User: This site on a YCII-related domain-containing protein mixes greasy leucines and phenylalanines with charged side chains. How can an antibody Fv cover the first without leaving the second unpaired?

Target: MIIVTFKFKKPLEELLAKFEEHNKFLDEYFANNKFIASGPLEDKTGAIIVVMSDSLEEVKNMMKLDPFCIYDLVDLEFTLFQANKISSNLLSN

Starting Fv, heavy chain (HC) and light chain (LC): VH: QVQLVQSGAELKKPGSSVKVSCKASGYIIEFNEQNWVKQAPGQGLEWIGRIYGWFDKAHYNQDFKDKATLTVDKSTNTAYMELSSLRSEDTAVYYCARKLSRRLLDWGQGTLVTVSS VL: DIQMTQSPSTLSASVGDRVTITCKASENIKNYLSWYQQKPGKAPKLLIYGASNLQTGVPSRFSGSGSGTDFTLTISSLQPDDFATYYCGQSYSKTLTFGQGTKVEVK

Backbone model:
């Protein structure tokens, strides 16, 4: 499983201008069960996506399609971990 | 459990204003998108606008940009919609709803606003 | 704005009937289509999202199909609890829009 951390590096107005397109990107990967969860950090410095994949290459290629990455609004950090415990409720959708 | 509880019915005179509240429980309103929907008597659903709590920014249906003002209060986990310069055609039930992904999932019970002279 | 057109406006049906309601978008909305049920004096209730995904807790007699501009809600065997008004709604554009509604009433 891979945690993608977005680090915002542009003013809020530029992020907001691409936010609807970013949401549509997220929607597609939630629909195919590649993304499990996504949301902003409480300190408003970034966001997280939790991805059902063990391939850093696959996840990096997915992120290239995100408008936030296309327009260079964020820096990305990737954390790979072996998910050997997963809630069944989280996987049922 | 997610719940949206709206303020009670309002009887208003033309030219006044009204502020409808929508208190959220089971999620943090600041990190979510709140939507407002109008339903005039015997009519369908009309979207008023949304507020991104995280950005503290609202987007409005063009028909409501001079009528409605959307805000959130982080400290009380409550969304608000203010309707200004009330007229008889503003008589409706107003709903708040949380959008989750591609859907308006969680709805408040509705608030009847009646505008009569 | 994307206009949503439902058919029919009113539908008379009996318990056990197969009911089909259609919704047409004025432009391509991919699968950004939801179906809502509303009973008198109640808030709308989400039934279907993403054109075909059944919301948790919704009976399996409800199904949705379509993509792009043409969408269908089907009730395979109408139950007494299903007499209500149904709305389609799109969330593809920045402005959310709804169909005008379809009232399903007892025959």
């Amino acid at each position: 499983m891979i945690i993608v951390t977005f680090k915002f590096k542009k003013p809020l107005e530029e992020l907001l201008a691409k936010f609807e397109e970013h949401n549509k990107f997220l929607d597609e990967y939630f629909a195919n069960n590649k993304f499990i969860a996504s949301g902003p950090l409480e300190d408003k410095t970034g966001a997280i996506i939790v991805v059902m994949s063990d391939s850093l290459e696959e996840v990096k290629n997915m992120m290239k399609l995100d408008p936030f990455c296309i327009y260079d609004l964020v820096d990305l950090e990737f954390t790979l971990f072996q998910a050997n415990k997963i809630s069944s409720n989280l996987l049922s959708n | 459990q997610v719940q949206l509880v709206q303020s009670g019915a309002e009887l208003k005179k033309p030219g006044s204003s009204v502020k409808v509240s929508c208190k959220a429980s089971g999620y943090i309103i600041e990190f979510n998108e709140q939507n407002w929907v109008k339903q005039a008597p015997g009519q369908g659903l009309e979207w008023i606008g949304r507020i991104y709590g995280w950005f503290d920014k609202a987007h409005y249906n063009q028909d409501f940009k001079d009528k409605a003002t959307l805000t959130v209060d982080k400290s009380t986990n409550t969304a608000y919609m203010e309707l200004s310069s009330l007229r008889s055609e503003d008589t409706a039930v107003y709903y708040c709803a949380r959008k989750l992904s591609r859907r308006l999932l969680d709805w408040g019970q509705g608030t009847l606003v009646t505008v009569s002279s | 704005d994307i206009q949503m057109t439902q058919s029919p406006s009113t539908l008379s049906a009996s318990v056990g009937d197969r009911v089909t309601i259609t919704c047409k978008a004025s432009e391509n909305i991919k699968n950004y289509l939801s179906w809502y049920q509303q009973k008198p004096g109640k808030a709308p209730k989400l039934l279907i999202y993403g054109a075909s995904n059944l919301q948790t807790g919704v009976p399996s007699r409800f199904s949705g199909s379509g993509s792009g501009t043409d969408f269908t809600l089907t009730i395979s065997s109408l139950q007494p609890d299903d007499f209500a008004t149904y709305y389609c709604g799109q969330s593809y554009s920045k402005t959310l829009t709804f169909g005008q509604g379809t009232k399903v009433e007892v025959k």

Expert: Comparing mutants can show where shape matters and where charge does. All structures and binding outcomes here are computed, not measured. Numbering is sequential along each chain; binder residues carry HC or LC, and unlabelled residues are the target's.

User: HC F55, in CDR-H2, rests against the helical residues L12, L15, L16 and F19. What does F to L at position 55 do?

Expert: By the model, this mutant is far less likely to bind than the start, which remains the running best. No reliable pose emerges. Leucine may be too small to cover this patch.

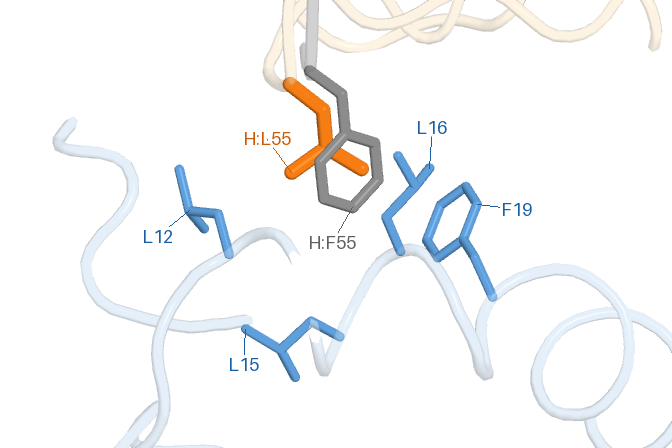
HC F to L at position 55 beside L12, L15, L16 and F19, with the old side chain gray, the new one orange and target residues blue. These views use one predicted model apiece and draw its polar contacts as dashes; a bond that most other predictions lack is treated as absent in the text.

User: Neighbouring HC W54 touches F8, P40 and K44, with a backbone hydrogen bond to K44. What about W to F at position 54?

Expert: The model rates it more likely to bind, so it becomes the running best. Phenylalanine keeps those contacts and adds L12; perhaps the smaller ring seats more easily.

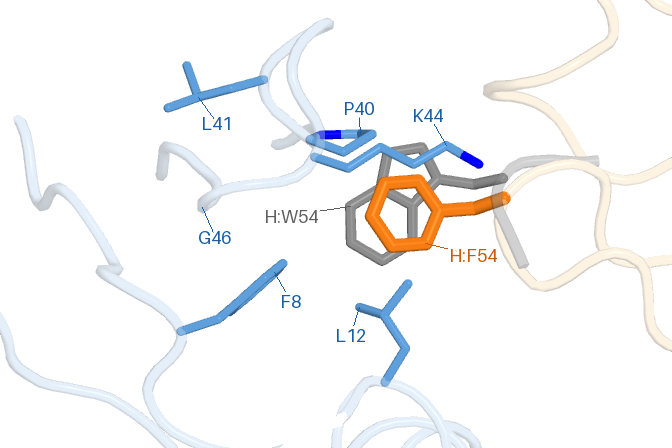
HC W to F at position 54, among F8, L12, P40 and K44.

User: Take HC F to Y at positions 54 and 55, both on that hydrophobic surface, plus LC Y to S at position 49, a framework residue grazing N93.

Expert: Binding becomes far less likely, by the model. HC Y54 keeps its contacts, HC Y55 loses L15, and LC S49 has no lasting partner. Hydroxyls may suit the greasy surface poorly, but no single mutation can be blamed.

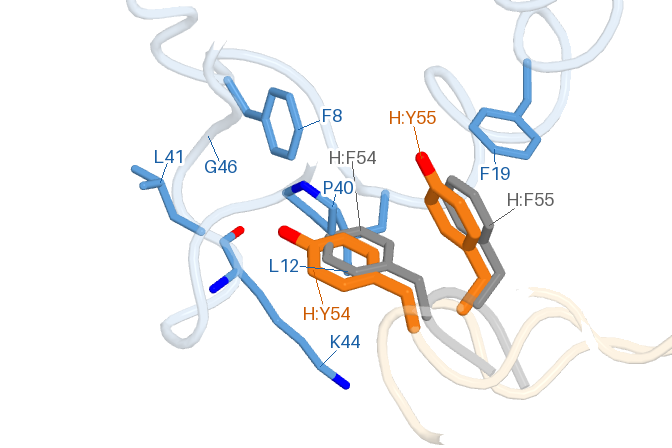
HC F to Y at positions 54 and 55, near F8, L12, F19 and P40.

User: HC Y52 lies against F19 and hydrogen-bonds to E20; HC F54 meets F8, L12, P40 and K44. What of Y to E at position 52 with F to L at position 54?

Expert: This pair is predicted to be far less likely to bind, with no dependable pose. Two rings go and an acid arrives near E20; either could be costly.

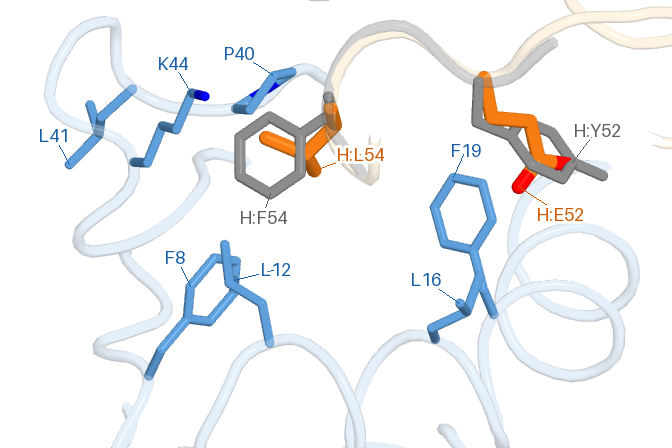
HC Y to E at position 52 and F to L at position 54, near F8, L16, F19 and P40.

User: Back at HC F55 and its leucine-rich patch, how does F to I at position 55 fare?

Expert: It is far less likely to bind, by the model, which cannot place it with confidence. Hydrophobicity alone seems insufficient here.

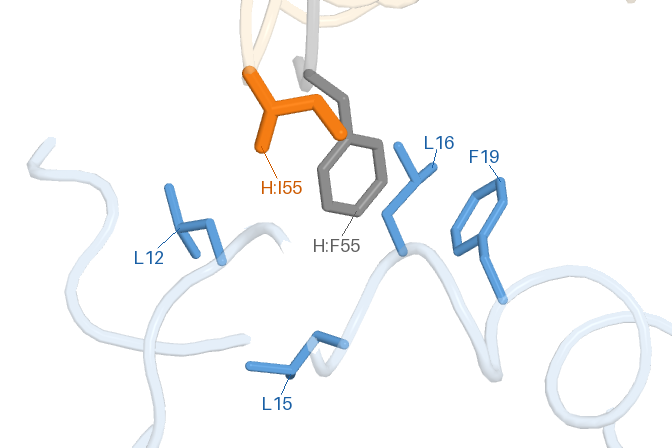
HC F to I at position 55, beside L12, L15, L16 and F19.

User: LC Y92, in CDR-L3, leans on K24 and makes a backbone hydrogen bond with it. And Y to D at position 92?

Expert: The model finds it less likely to bind than the running best. Aspartate keeps the hydrogen bond and forms a salt bridge with K24, but LC Y32 loses its hydrogen bond to D27. In this setting, the bridge may not repay what is lost.

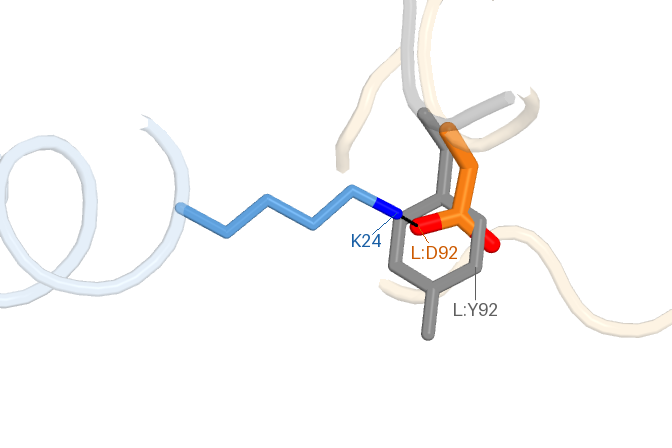
LC Y to D at position 92, next to K24.

User: HC F31 covers P40, E42 and K44, while LC N31 brushes A31. Consider HC F to Y at position 31 with LC N to I at position 31.

Expert: Together they make binding far less likely in the model. HC Y31 loses K44, and LC I31 finds no stable contact. The LC Y32 bond to D27 and LC Y92 packing against K24 also go, so the cost may be spread across both chains.

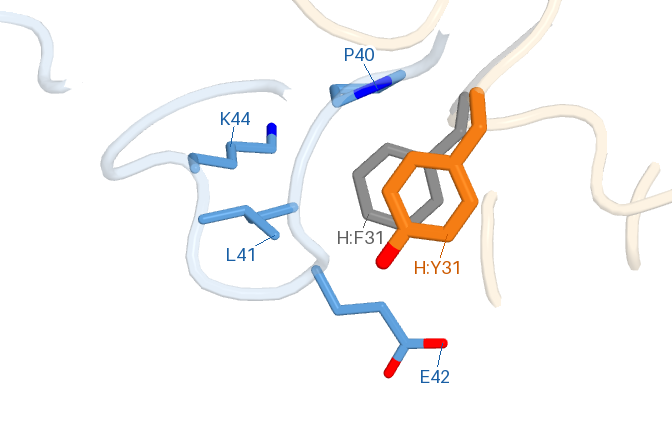
HC F to Y at position 31, near P40, E42 and K44.

User: LC Y32, in CDR-L1, sits against D27 and hydrogen-bonds to it. What follows from Y to R at position 32?

Expert: The prediction is a mutant less likely to bind. Arginine forms a salt bridge with D27 and a hydrogen bond to the K24 backbone, while LC Y92 stops packing against K24. An exposed charge pair may be worth less than a fitted ring.

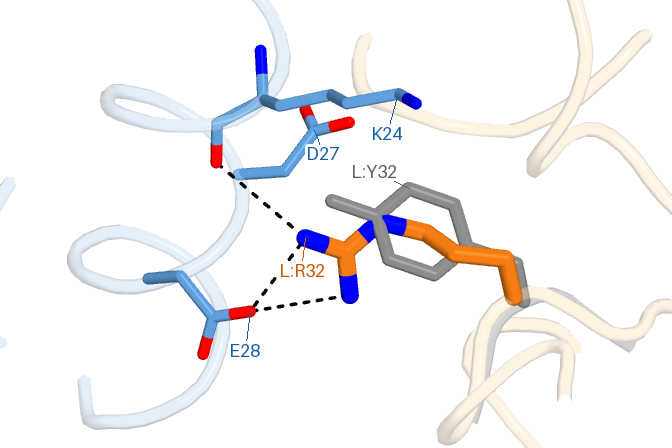
LC Y to R at position 32, with K24, D27 and E28.

User: What about HC F to Y at position 55 alone, where the ring meets L12, L15, L16 and F19?

Expert: By the model it is less likely to bind, though the drop is smaller than with leucine or isoleucine. Tyrosine keeps the same partners, suggesting that the ring preserves the fit while its hydroxyl is unwelcome.

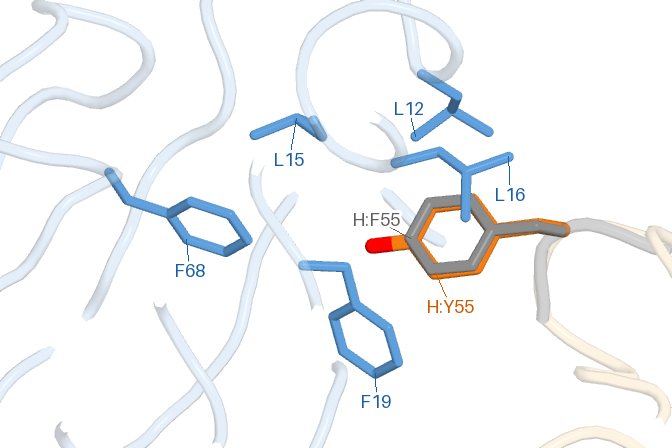
HC F to Y at position 55, among L12, L15, L16, F19 and F68.

User: HC F31 spans P40, E42 and K44, and HC G53 just reaches K44. How about F to L at position 31 with G to F at position 53?

Expert: The modelled chance of binding falls sharply. HC L31 loses K44, HC F53 adds no real contact, and the salt bridge from HC E30 to K44 breaks. Either mutation might disturb the arrangement around that lysine.

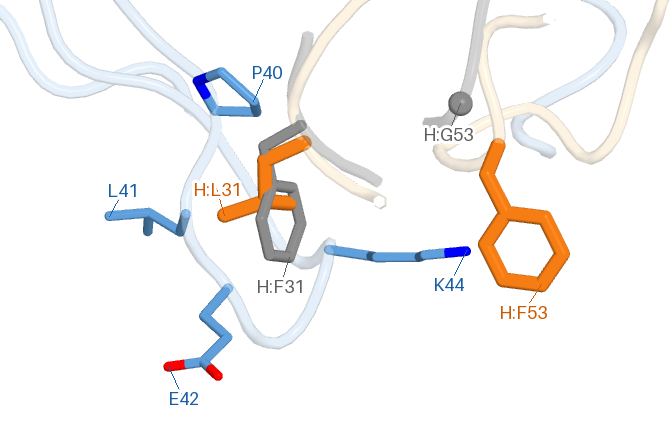
HC F to L at position 31 and G to F at position 53, near P40, E42 and K44.

User: Suppose the HC ring lying on L12, L15, L16 and F19 changes from F to M at position 55.

Expert: That mutant is far less likely to bind, by the model, and has no trustworthy pose. Even a flexible hydrophobic chain apparently cannot replace the flat ring.

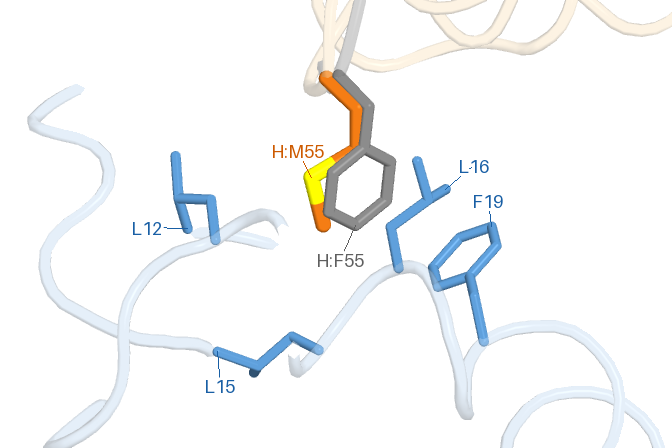
HC F to M at position 55, beside L12, L15, L16 and F19.

User: HC R102, in CDR-H3, lies along D27 and A31. What does R to D at position 102 do?

Expert: It leaves the Fv less likely to bind in the model. Aspartate only skims D27 and may repel it. The LC Y32 bond to D27 and LC Y92 packing against K24 disappear too.

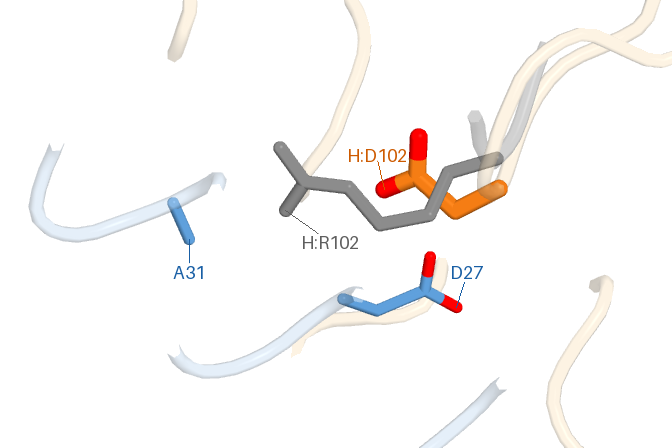
HC R to D at position 102, near D27 and A31.

User: HC S101 makes slight contact with D27, and LC Y92 holds K24. What about HC S to Y at position 101 with LC Y to G at position 92?

Expert: Far less likely to bind, says the model. HC Y101 meets D27, F30 and A31 and hydrogen-bonds to the A31 backbone, but LC G92 nearly lets go of K24, and LC Y32 switches its bond from D27 to E28. Losing K24 may outweigh the gains, though the mutations are not separated.

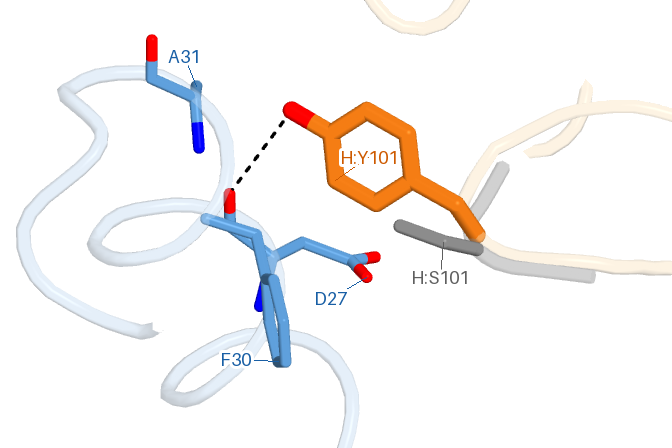
HC S to Y at position 101, with D27, F30 and A31.

User: And HC R to N at position 102, where arginine meets D27 and A31?

Expert: Binding is predicted to be less likely. Asparagine hardly reaches D27. It is neutral, so repulsion cannot be the whole story at this position; a short polar side chain may simply fit poorly.

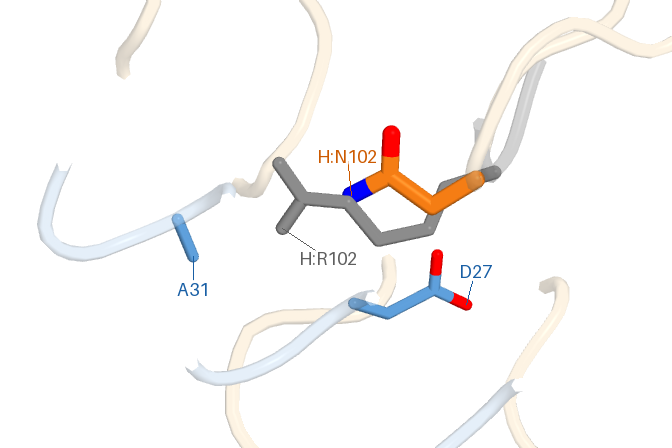
HC R to N at position 102, near D27 and A31.

User: Take HC S to Q at position 101, HC R to M at position 102 and LC Y to D at position 92. The old residues touch D27 lightly, D27 and A31, and K24, respectively.

Expert: The model makes this mutant more likely to bind, and all three mutations enter the running best. LC D92 keeps the backbone bond and forms a salt bridge with K24, although LC K30 now sits near that like charge. HC Q101 grazes D27 and F30, and HC M102 grazes D27. These contacts do not explain the gain, but since LC D92 alone fares worse, context evidently matters.

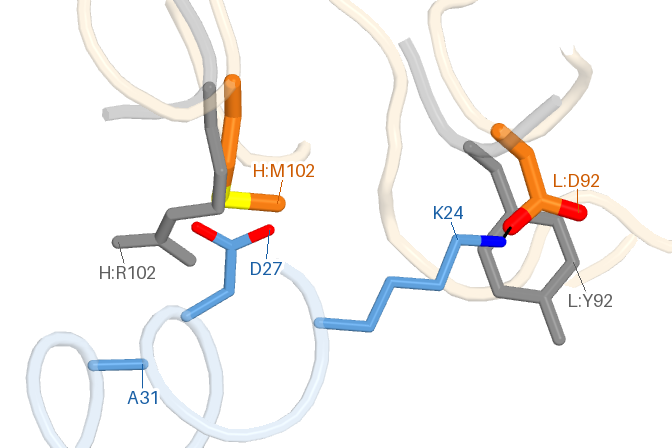
LC Y to D at position 92 and HC R to M at position 102, with K24, D27 and A31.

User: HC F54 nestles among F8, L12, P40 and K44. What happens with F to D at position 54?

Expert: Against the new running best, it is far less likely to bind, by the model, and no convincing pose forms. Burying a carboxylate among hydrophobic residues probably costs more than K44 could repay.

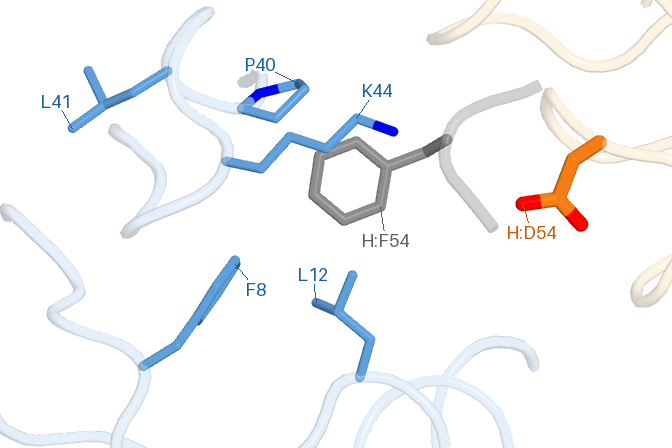
HC F to D at position 54, laid onto the earlier design's pose near F8, L12, P40 and K44.

User: HC I28 is in faint contact with E42, and LC K30 is close to K24. What about HC I to R at position 28 with LC K to G at position 30?

Expert: This pair is more likely to bind, by the model, and becomes the running best. HC R28 forms a salt bridge with E42, and LC G30 removes the like charge beside K24. Either could help, even as HC F54 loses L12 and its backbone bond to K44.

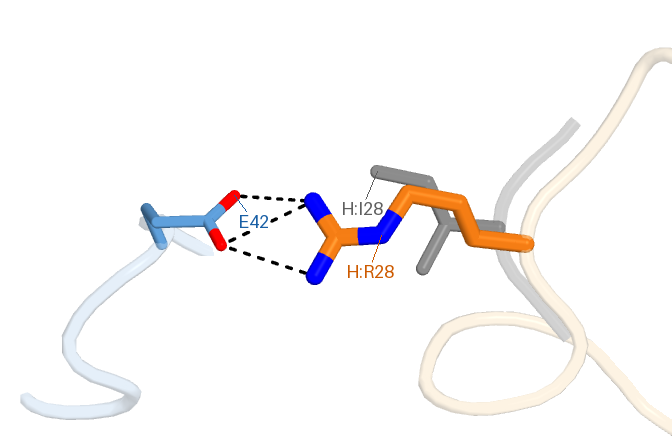
HC I to R at position 28, next to E42.

User: Which design comes out best overall?

Expert: That last one, which the model places confidently and finds far more likely to bind than the start. It carries HC R28, F54, Q101 and M102, and LC G30 and D92.

Final sequence: VH: QVQLVQSGAELKKPGSSVKVSCKASGYRIEFNEQNWVKQAPGQGLEWIGRIYGFFDKAHYNQDFKDKATLTVDKSTNTAYMELSSLRSEDTAVYYCARKLQMRLLDWGQGTLVTVSS VL: DIQMTQSPSTLSASVGDRVTITCKASENIGNYLSWYQQKPGKAPKLLIYGASNLQTGVPSRFSGSGSGTDFTLTISSLQPDDFATYYCGQSDSKTLTFGQGTKVEVK

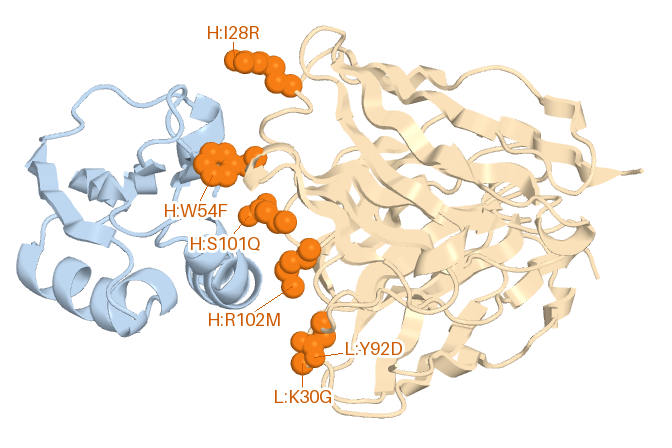
The whole final complex, with the target pale blue, the binder pale orange and side chains that differ from the start as orange spheres.

User: So what does this target want from a binder?

Expert: The predictions favor an aromatic core: phenylalanine at HC 55 against L12, L15, L16 and F19, and at HC 54 against F8, P40 and K44. HC F31 and Y52 flank it, though neither is tested alone.

Around the rim, they favor LC Y32 hydrogen-bonding to D27, and complementary charges: HC E30 with K44, HC R28 with E42, and LC D92 with K24. The last two are supported only in combination, with LC G30 and with HC Q101 and M102, respectively.

They disfavor aliphatic side chains or a hydroxyl at HC 55, an acid at HC 54, short polar residues at HC 102, and trading a fitted ring for a salt bridge alone.